Side-chain changes in a nanobody modelled against an Rha family transcriptional regulator

The site on this Rha family transcriptional regulator posed a problem of mixed chemistry. Its helices and loops placed methionine, valine and aromatic side chains beside serines, arginines and a glutamate, so a binder had to cover nonpolar surface without leaving polar groups unpaired. All structures and binding effects reported here were computed, and none was measured.

Target sequence: MKALNKAIKAAGSARALALKLGVSPMTVSYWQSRSSGVVPAERVISIFQITGVTPHELRPDLYPSPSDGVADVKQL

Starting nanobody sequence: QVQLVESGGGLVQPGGRLRLSCAASGFTESIVIMQWYRQSPGTERELVAAILIDDGDTDYGDSVKGRFTISRDNAKTTVYLEMNSLKPEDTATYYCSAETPLSQYWGRGTQVTVSS

Here is the predicted structure of the unmutated complex.
């Protein structure tokens, strides 16, 4: 729940997050209300890229360490 | 084994209509939302339509509102996209997607071509 709310705040609103992700606002509403703030694994990196909320925060079951899924640093 | 299988694509003239189907099987979690996306070469994948499987609530991309209708069968394992008043701009590969609480799944896509 906290991670999703943080992502929504970073995007400006649930609707803004949905728009940036290319999903229906119904999808984000479902994550809030019926998924207890859990997002599908496949959405984690996109949400991170849009909002800065880390993969560890979004799905700690898949990214157990705070640096998992975070590109550190240098390109190439 | 989870599968999403699209069918119903094809070649159609402008102003024509098509009906796409997406059959879901092998899911161990409840499907929450099913969606149609489309992508043309050189473009980003675009949301076309979405339906909440239990409630039946729907949403549509602005470019298809009033022309396309998403629906589901009584068993809630198949969704349809009724496409009316088709335009050349609707030409794309159409992908079915399903979300469960933990995961998202994609079909292989079906080609829709709208051309004279």
């Amino acid at each position: 729940m906290k991670a999703l709310n943080k992502a929504i705040k970073a995007a400006g609103s649930a609707r803004a997050l949905a728009l940036k992700l290319g999903v229906s606002p119904m999808t984000v509403s479902y994550w809030q209300s019926r998924s207890s703030g859990v997002v599908p694994a496949e959405r984690v990196i996109s949400i991170f890229q849009i909002t800065g909320v880390t993969p560890h925060e979004l799905r700690p079951d898949l990214y157990p360490s705070p640096s998992d899924g975070v590109a550190d640093v240098k390109q190439l | 084994q989870v599968q999403l299988v699209e069918s119903g694509g094809g070649l159609v003239q402008p102003g024509g209509r098509l009906r796409l189907s997406c059959a879901a099987s092998g899911f161990t979690e409840s499907i929450v939302i099913m969606q149609w996306y489309r992508q043309s070469p050189g473009t980003e994948r675009e949301l076309v339509a979405a339906i909440l499987i239990d409630d039946g609530d729907t949403d549509y991309g602005d470019s298809v509102k009033g022309r396309f209708t998403i629906s589901r069968d009584n068993a809630k394992t198949t969704v349809y996209l009724e496409m009316n008043s088709l335009k050349p701009e609707d030409t794309a590969t159409y992908y079915c997607s399903a979300e469960t609480p933990l995961s998202q799944y994609w079909g292989r896509g079906t080609q829709v071509t709208v051309s004279s």

Residues are numbered sequentially along each chain, not by an antibody scheme. In the starting model, the binder's CDR1 and CDR2 lay against target S24, M26, T27 and Y30, its framework met target G22 to S24, and its CDR3 reached target A41, E42, R43 and R59. Each step changed the best design so far, termed the incumbent.

The first step, L102Y in CDR3, was expected to leave the complex about as strong as before. Tyrosine kept the leucine's backbone hydrogen bonds to target A41 and R59 and added packing against target V38. That extra contact brought no evident benefit, and the starting design remained the incumbent.

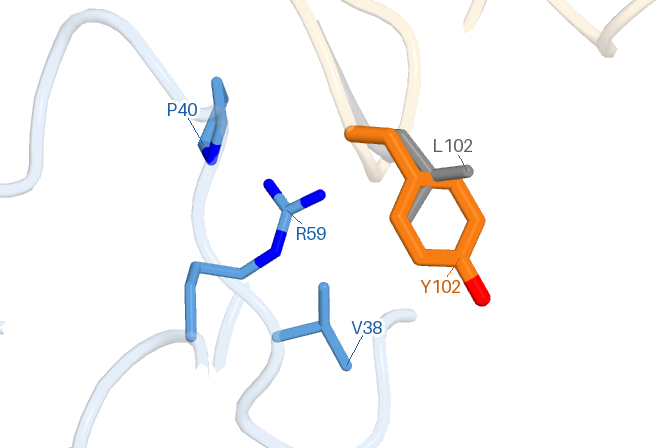
L102Y beside target V38, P40 and R59, with the old side chain in gray, the new one in orange and target residues in blue. Only one of the repeated predictions is pictured each time, with dashes for its possible hydrogen bonds; the text goes by what most predictions agree on, which may be fewer bonds.

For D59Y in CDR2, predicted affinity was compromised. The aspartate had hydrogen-bonded to target S24 and packed against S24 and M26, whereas the variant could not be placed reliably. A large ring was probably a poor substitute for a short hydrogen-bond acceptor here, and the change was dropped.

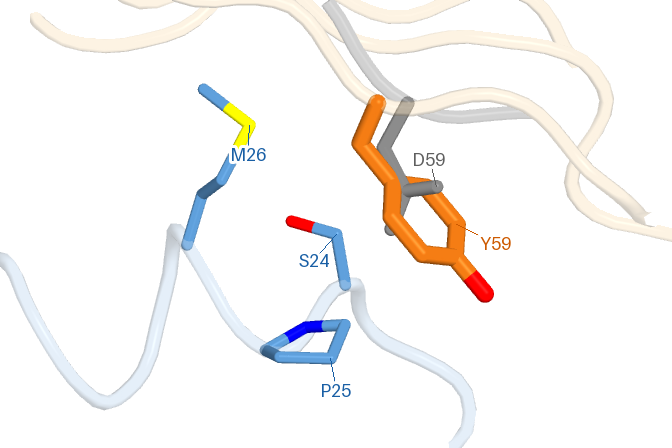
D59Y with target S24, P25 and M26.

Once E99Q was introduced into CDR3, the modelled interaction weakened. The glutamate had formed a salt bridge with target R43, which a neutral amide cannot do. No dependable binding geometry emerged, so the role of the charge was only inferred, and E99 stayed.

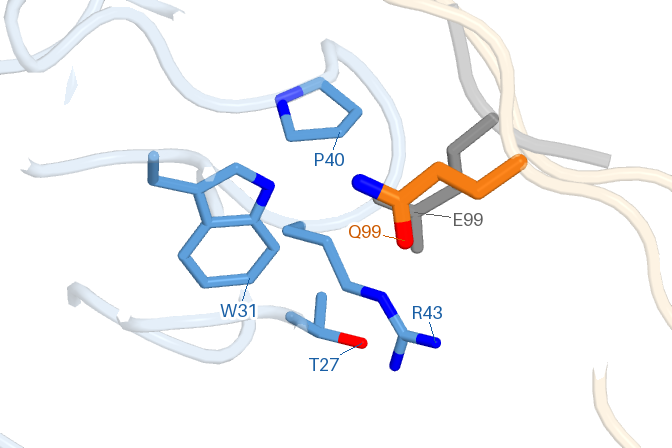
E99Q with target T27, W31, P40 and R43.

In the model, V32E, D54S and S103K together appeared to leave the binder worse at binding. Binder V32 in CDR1 had rested on target Y30, D54 in CDR2 had no persistent partner, and S103 in CDR3 had grazed target P40, A41 and E42. The variant's position was uncertain, no single change could be blamed, and all were discarded.

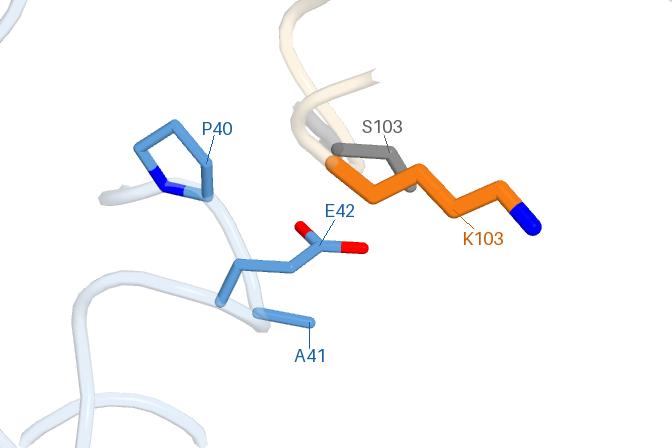
S103K, overlaid on the earlier design's pose, with target P40, A41 and E42.

With V32G, L102Y and S103H combined, interaction with the target was predicted to be favoured. Glycine gave up most of the contact with target Y30, tyrosine packed against target V38 and R59, and histidine gained a hydrogen bond to target E42 that serine had lacked. Since L102Y alone had been neutral, the other changes or the combination presumably mattered, but their shares were unresolved. This variant became the incumbent.

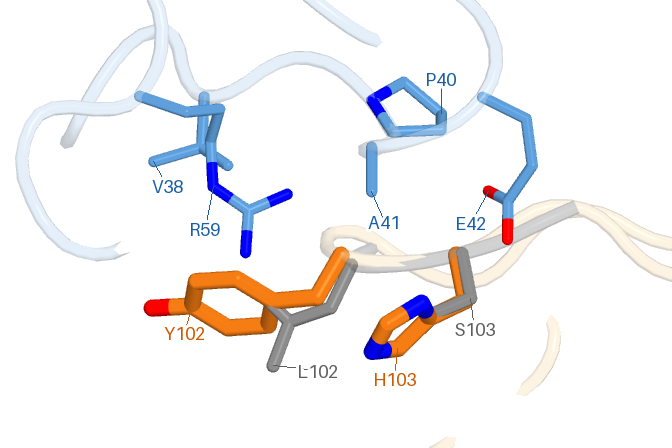
L102Y and S103H with target V38, P40, A41, E42 and R59.

I33A in CDR1 produced a decline in computed affinity. Isoleucine had packed against target M26 and T27, and alanine made no lasting contact. Binder D59 also lost its packing on target S24. New salt bridges from binder D54 and D55 to target R34 apparently did not make up for the lost nonpolar surface, and I33 was kept.

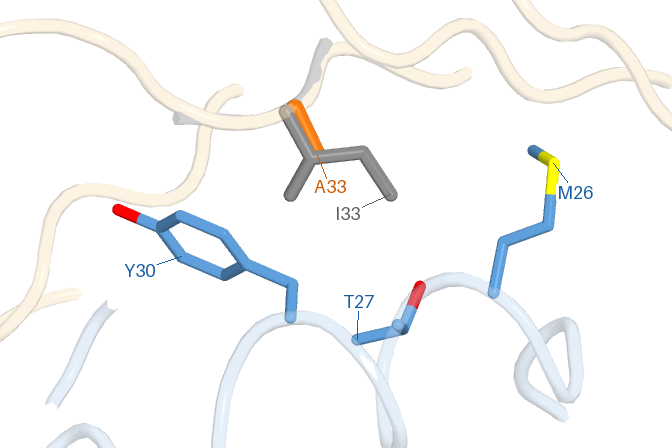
I33A with target M26, T27 and Y30.

G32S, I51V and D59R were together expected to weaken the complex greatly. Binder G32 and I51 (CDR2) had only brushed target Y30 and M26, respectively, while D59 had bonded to target S24. Replacing that small acid with a long cation was a plausible cause, but it was not isolated and the variant had no reliable pose. The incumbent stood.

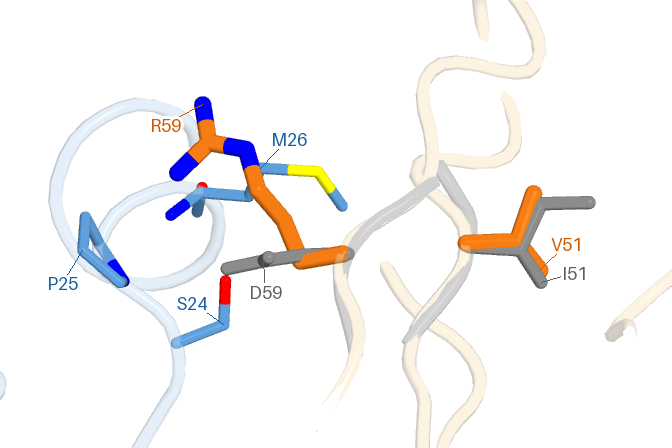
D59R and I51V, overlaid on the earlier design's pose, with target S24, P25 and M26.

For P101E in CDR3, predicted affinity improved. Proline had made only glancing contacts around target Y30, R34 and V38 to P40. Glutamate packed against R34, hydrogen-bonded to target S36 and bonded to Y30 through its own backbone. The gain may have come both from the longer polar side chain and from the backbone NH that proline lacks. The change was carried forward.

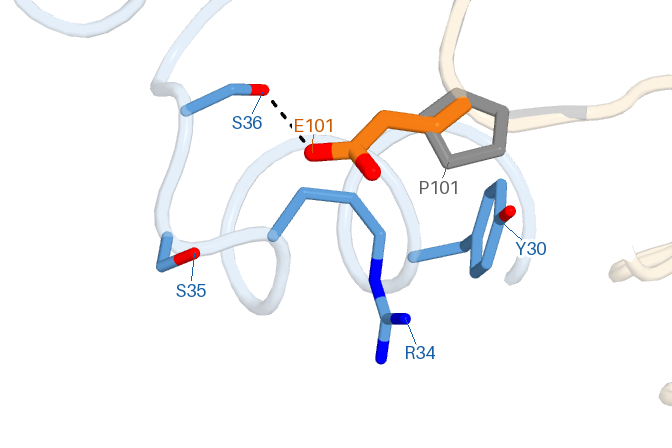
P101E with target Y30, R34, S35 and S36.

Once L52M was introduced into CDR2, the modelled interaction persisted essentially unaltered. Methionine preserved the packing on target M26 and also reached Y30. Binder E101 gained a bond to the backbone of target S36, while framework L47 lost contact with target V23. Either hydrophobic residue seemed to serve, and leucine was retained.

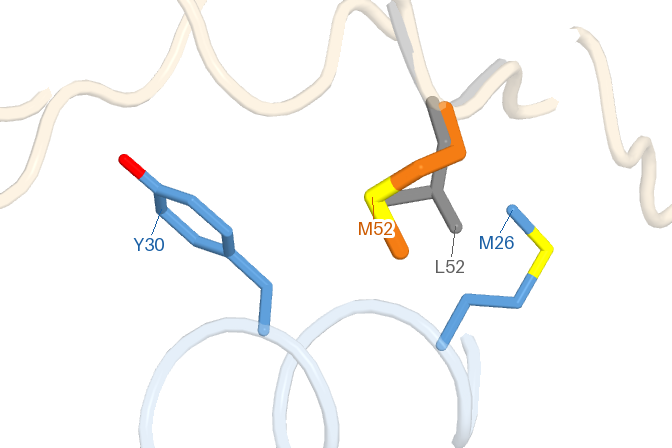
L52M with target M26 and Y30.

In the model, Y102G appeared to leave the binder far worse at binding. The backbone bonds to target A41 and R59 survived, but packing on V38 and R59 disappeared, as did the bond from binder E101 to target Y30. New bonds from binder Y37 to target R43 and binder T100 to target R34 did not compensate. Lost bulk and added loop flexibility were both possible causes, and the change was rejected.

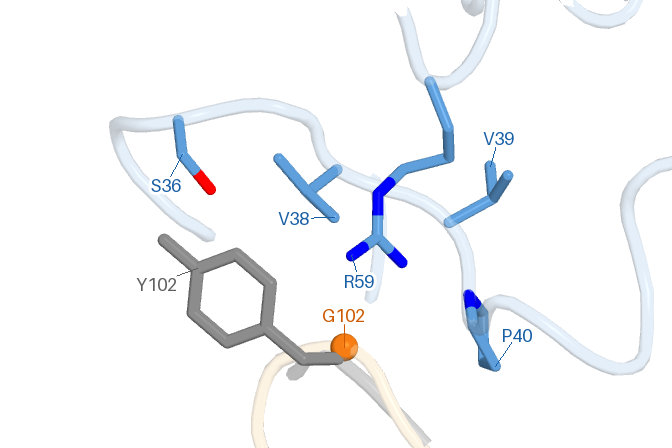
Y102G with target S36, V38, V39, P40 and R59.

Under E99Q, now made in the newer incumbent, interaction was predicted to be disfavoured. Glutamine retained the glutamate's hydrogen bond to target W31 but lost the salt bridge to R43. Binder Y37 picked up a bond to R43, and E101 one to the backbone of target S36. The comparison pointed to the negative charge as the useful feature, and E99 again stayed.

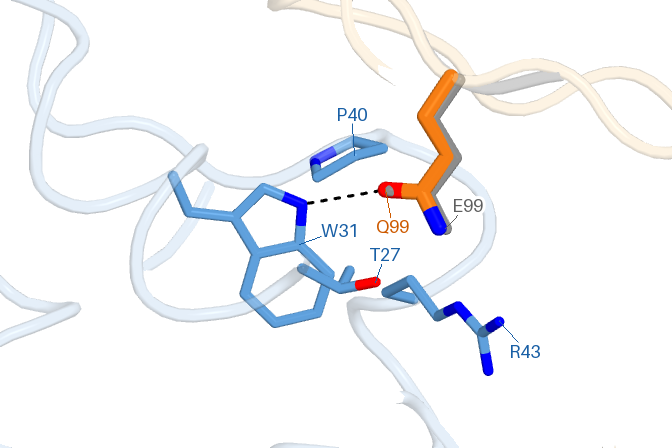
E99Q with target T27, W31, P40 and R43.

G32R, I51L and D59E together produced a steep decline in computed affinity. Arginine packed on target Y30, leucine remained marginal at target M26, and glutamate kept the aspartate's contacts while adding a bond to the M26 backbone. Binder L52 reached Y30 and D55 paired with target R34, but E101 lost its hold on both of those residues. Disturbance of CDR3 may have outweighed the gains, although no one change could be held responsible. None was kept.

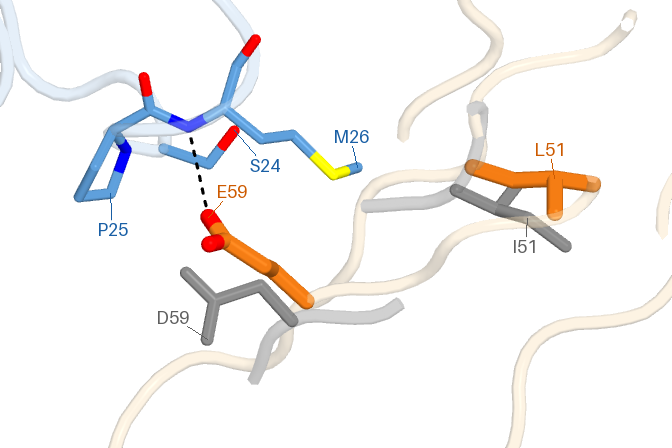
D59E and I51L with target S24, P25 and M26.

G32S, I33T and Y102T were jointly expected to weaken the complex severely. Binder G32 had scarcely met target Y30, but I33 had covered target T27 and Y30, and Y102 had covered target V38 and R59. Small polar threonines probably replaced that packing poorly, though the model could not settle on a pose and the effects were inseparable. The set was discarded.

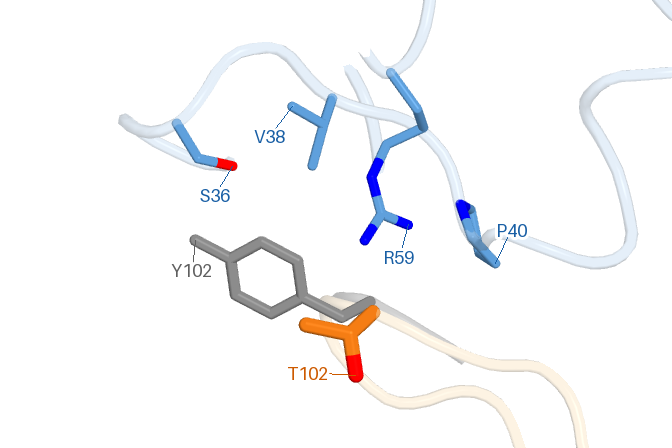
Y102T, overlaid on the earlier design's pose, with target S36, V38, P40 and R59.

For Y102A, predicted affinity was badly compromised. Alanine maintained the backbone bonds to target A41 and R59 and lost only the packing on V38 and R59, making glycine's flexibility an unlikely sole explanation for the earlier loss. Given that leucine had matched tyrosine in the starting design, the position seemed to need hydrophobic bulk, though not necessarily a ring. Y102 remained.

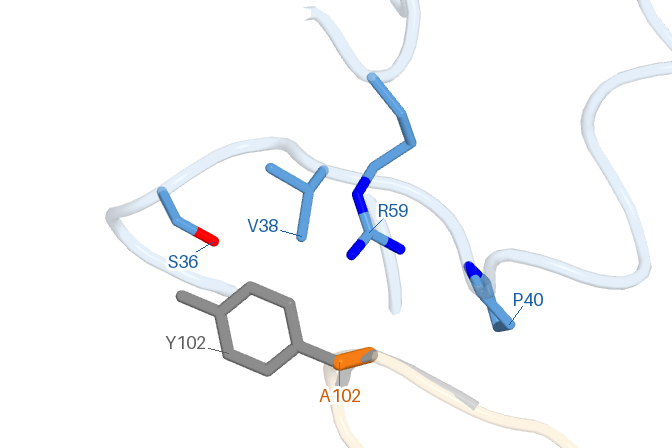
Y102A with target S36, V38, P40 and R59.

Once A50Q was introduced into CDR2, the modelled interaction weakened. Alanine had sat lightly against target S24 and M26. Glutamine formed a hydrogen bond to target T27, but binder L47 lost target V23 and E101 lost its bond to target Y30. The larger residue may have shifted the binder's seating, and it was not adopted.

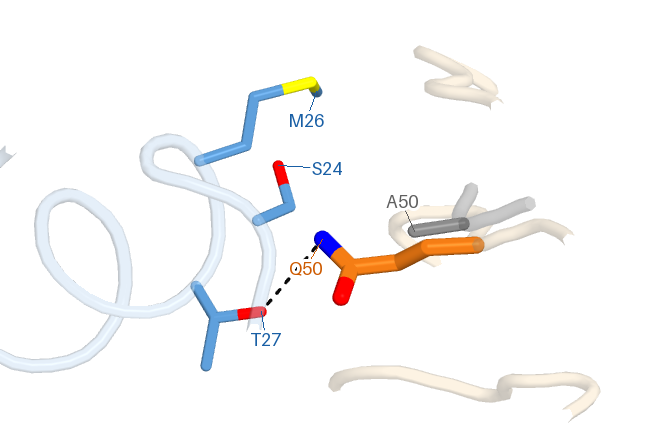
A50Q with target S24, M26 and T27.

In the model, Q35D, D59V and E101Y together appeared to make binding much worse. Binder Q35 in CDR1 had been only marginally in contact with target T27 and R43. The other changes removed the carboxylates that had bonded to target S24 and S36, a possible cause that could not be checked without a trustworthy pose. The incumbent was unchanged.

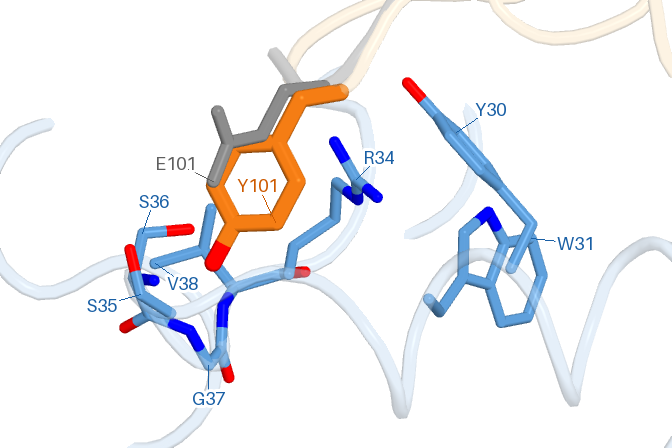
E101Y, overlaid on the earlier design's pose, with target Y30, W31 and R34 through V38.

With Q35E, D59Q and Y102Q combined, interaction was predicted to be strongly disfavoured. Binder E35 bonded to target T27, binder Q59 exchanged the bond to target S24 for one to the M26 backbone, and Q102 traded packing on target V38 and R59 for a further bond to R59. Binder L52 reached target Y30, while E101 lost its bond there. The result fitted a need for hydrophobic bulk at binder position 102 without isolating it, and the variant was dropped.

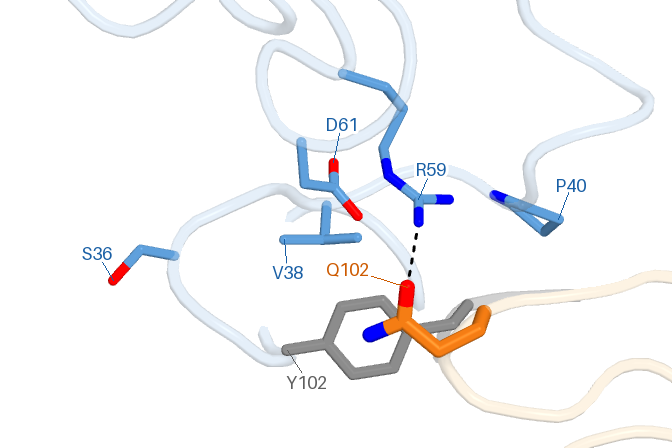
Y102Q with target S36, V38, P40, R59 and D61.

Q104L in CDR3 produced an improvement in computed affinity. Leucine preserved the backbone bond to target E42 and the packing against it, and replaced a hydrogen bond to target R43 with packing on that residue. Both charged side chains have aliphatic stems, and covering these was apparently worth more than the polar contact. The variant became the incumbent.

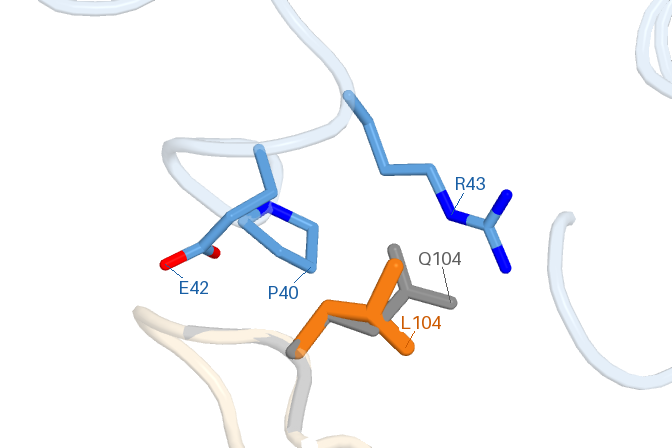
Q104L with target P40, E42 and R43.

I33F, E101I and Y102A were together expected to weaken the complex greatly. Phenylalanine still packed on target T27 and Y30. Isoleucine touched target S35 and V38 in place of the glutamate's contacts with Y30, R34 and S36, and alanine lost the tyrosine's packing on V38. Binder E99 gained contact with target P40, and D59 lost target M26. Y102A had been costly alone, so the other changes could not be judged, and none was retained.

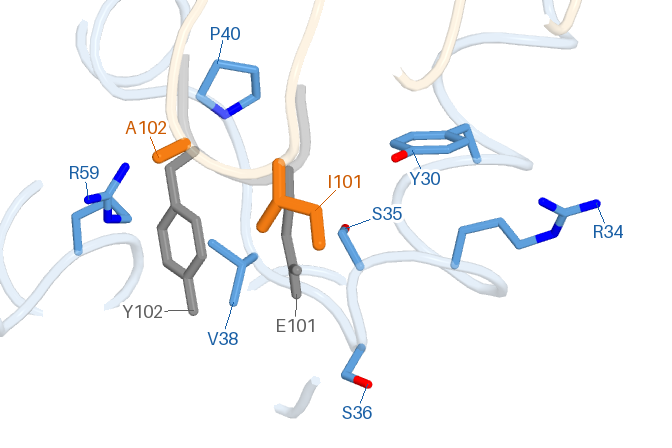
E101I and Y102A with target Y30, R34, S35, S36, V38, P40 and R59.

The best design overall carried V32G, P101E, L102Y, S103H and Q104L. Its interface was modelled with confidence, and it was predicted to bind far better than the starting nanobody.

Final nanobody sequence: QVQLVESGGGLVQPGGRLRLSCAASGFTESIGIMQWYRQSPGTERELVAAILIDDGDTDYGDSVKGRFTISRDNAKTTVYLEMNSLKPEDTATYYCSAETEYHLYWGRGTQVTVSS

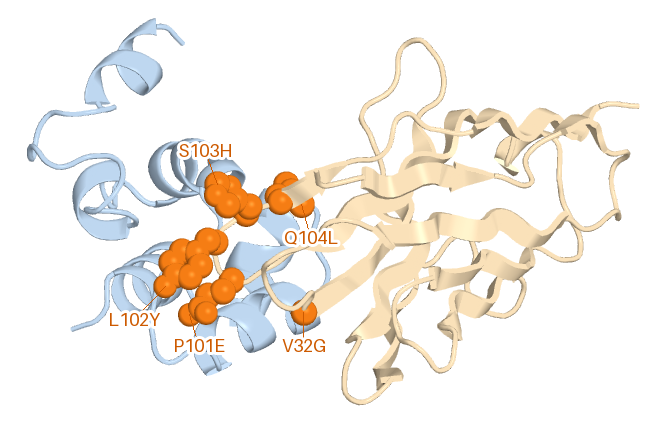
The whole final complex, with the target in pale blue, the binder in pale orange and side chains that differ from the start as orange spheres.

For this target, the predictions favoured a CDR3 that mixed acidic and hydrophobic residues. They called for a negative charge at binder position 99 facing target R43, glutamate at 101 beside target Y30, R34 and S36, a bulky hydrophobic residue at 102 near target V38 and R59, and leucine at 104 across target E42 and R43. Histidine at 103 bonded to E42, but like glycine at 32 it was supported only in combination. Elsewhere the preferred binder residues were isoleucine at 33 on target T27 and Y30, leucine or methionine at 52 on target M26, a small residue at 50 and aspartate at 59 beside target S24, with framework Y37 and L47 meeting target G22 and S24.

The predictions argued against cutting back binder positions 33 or 102, neutralising 99, or placing glutamine at 50 or tyrosine at 59. They also gave no reason to pursue new polar contacts for their own sake, since these repeatedly appeared in variants modelled as weaker, where existing packing or charge pairing had been lost.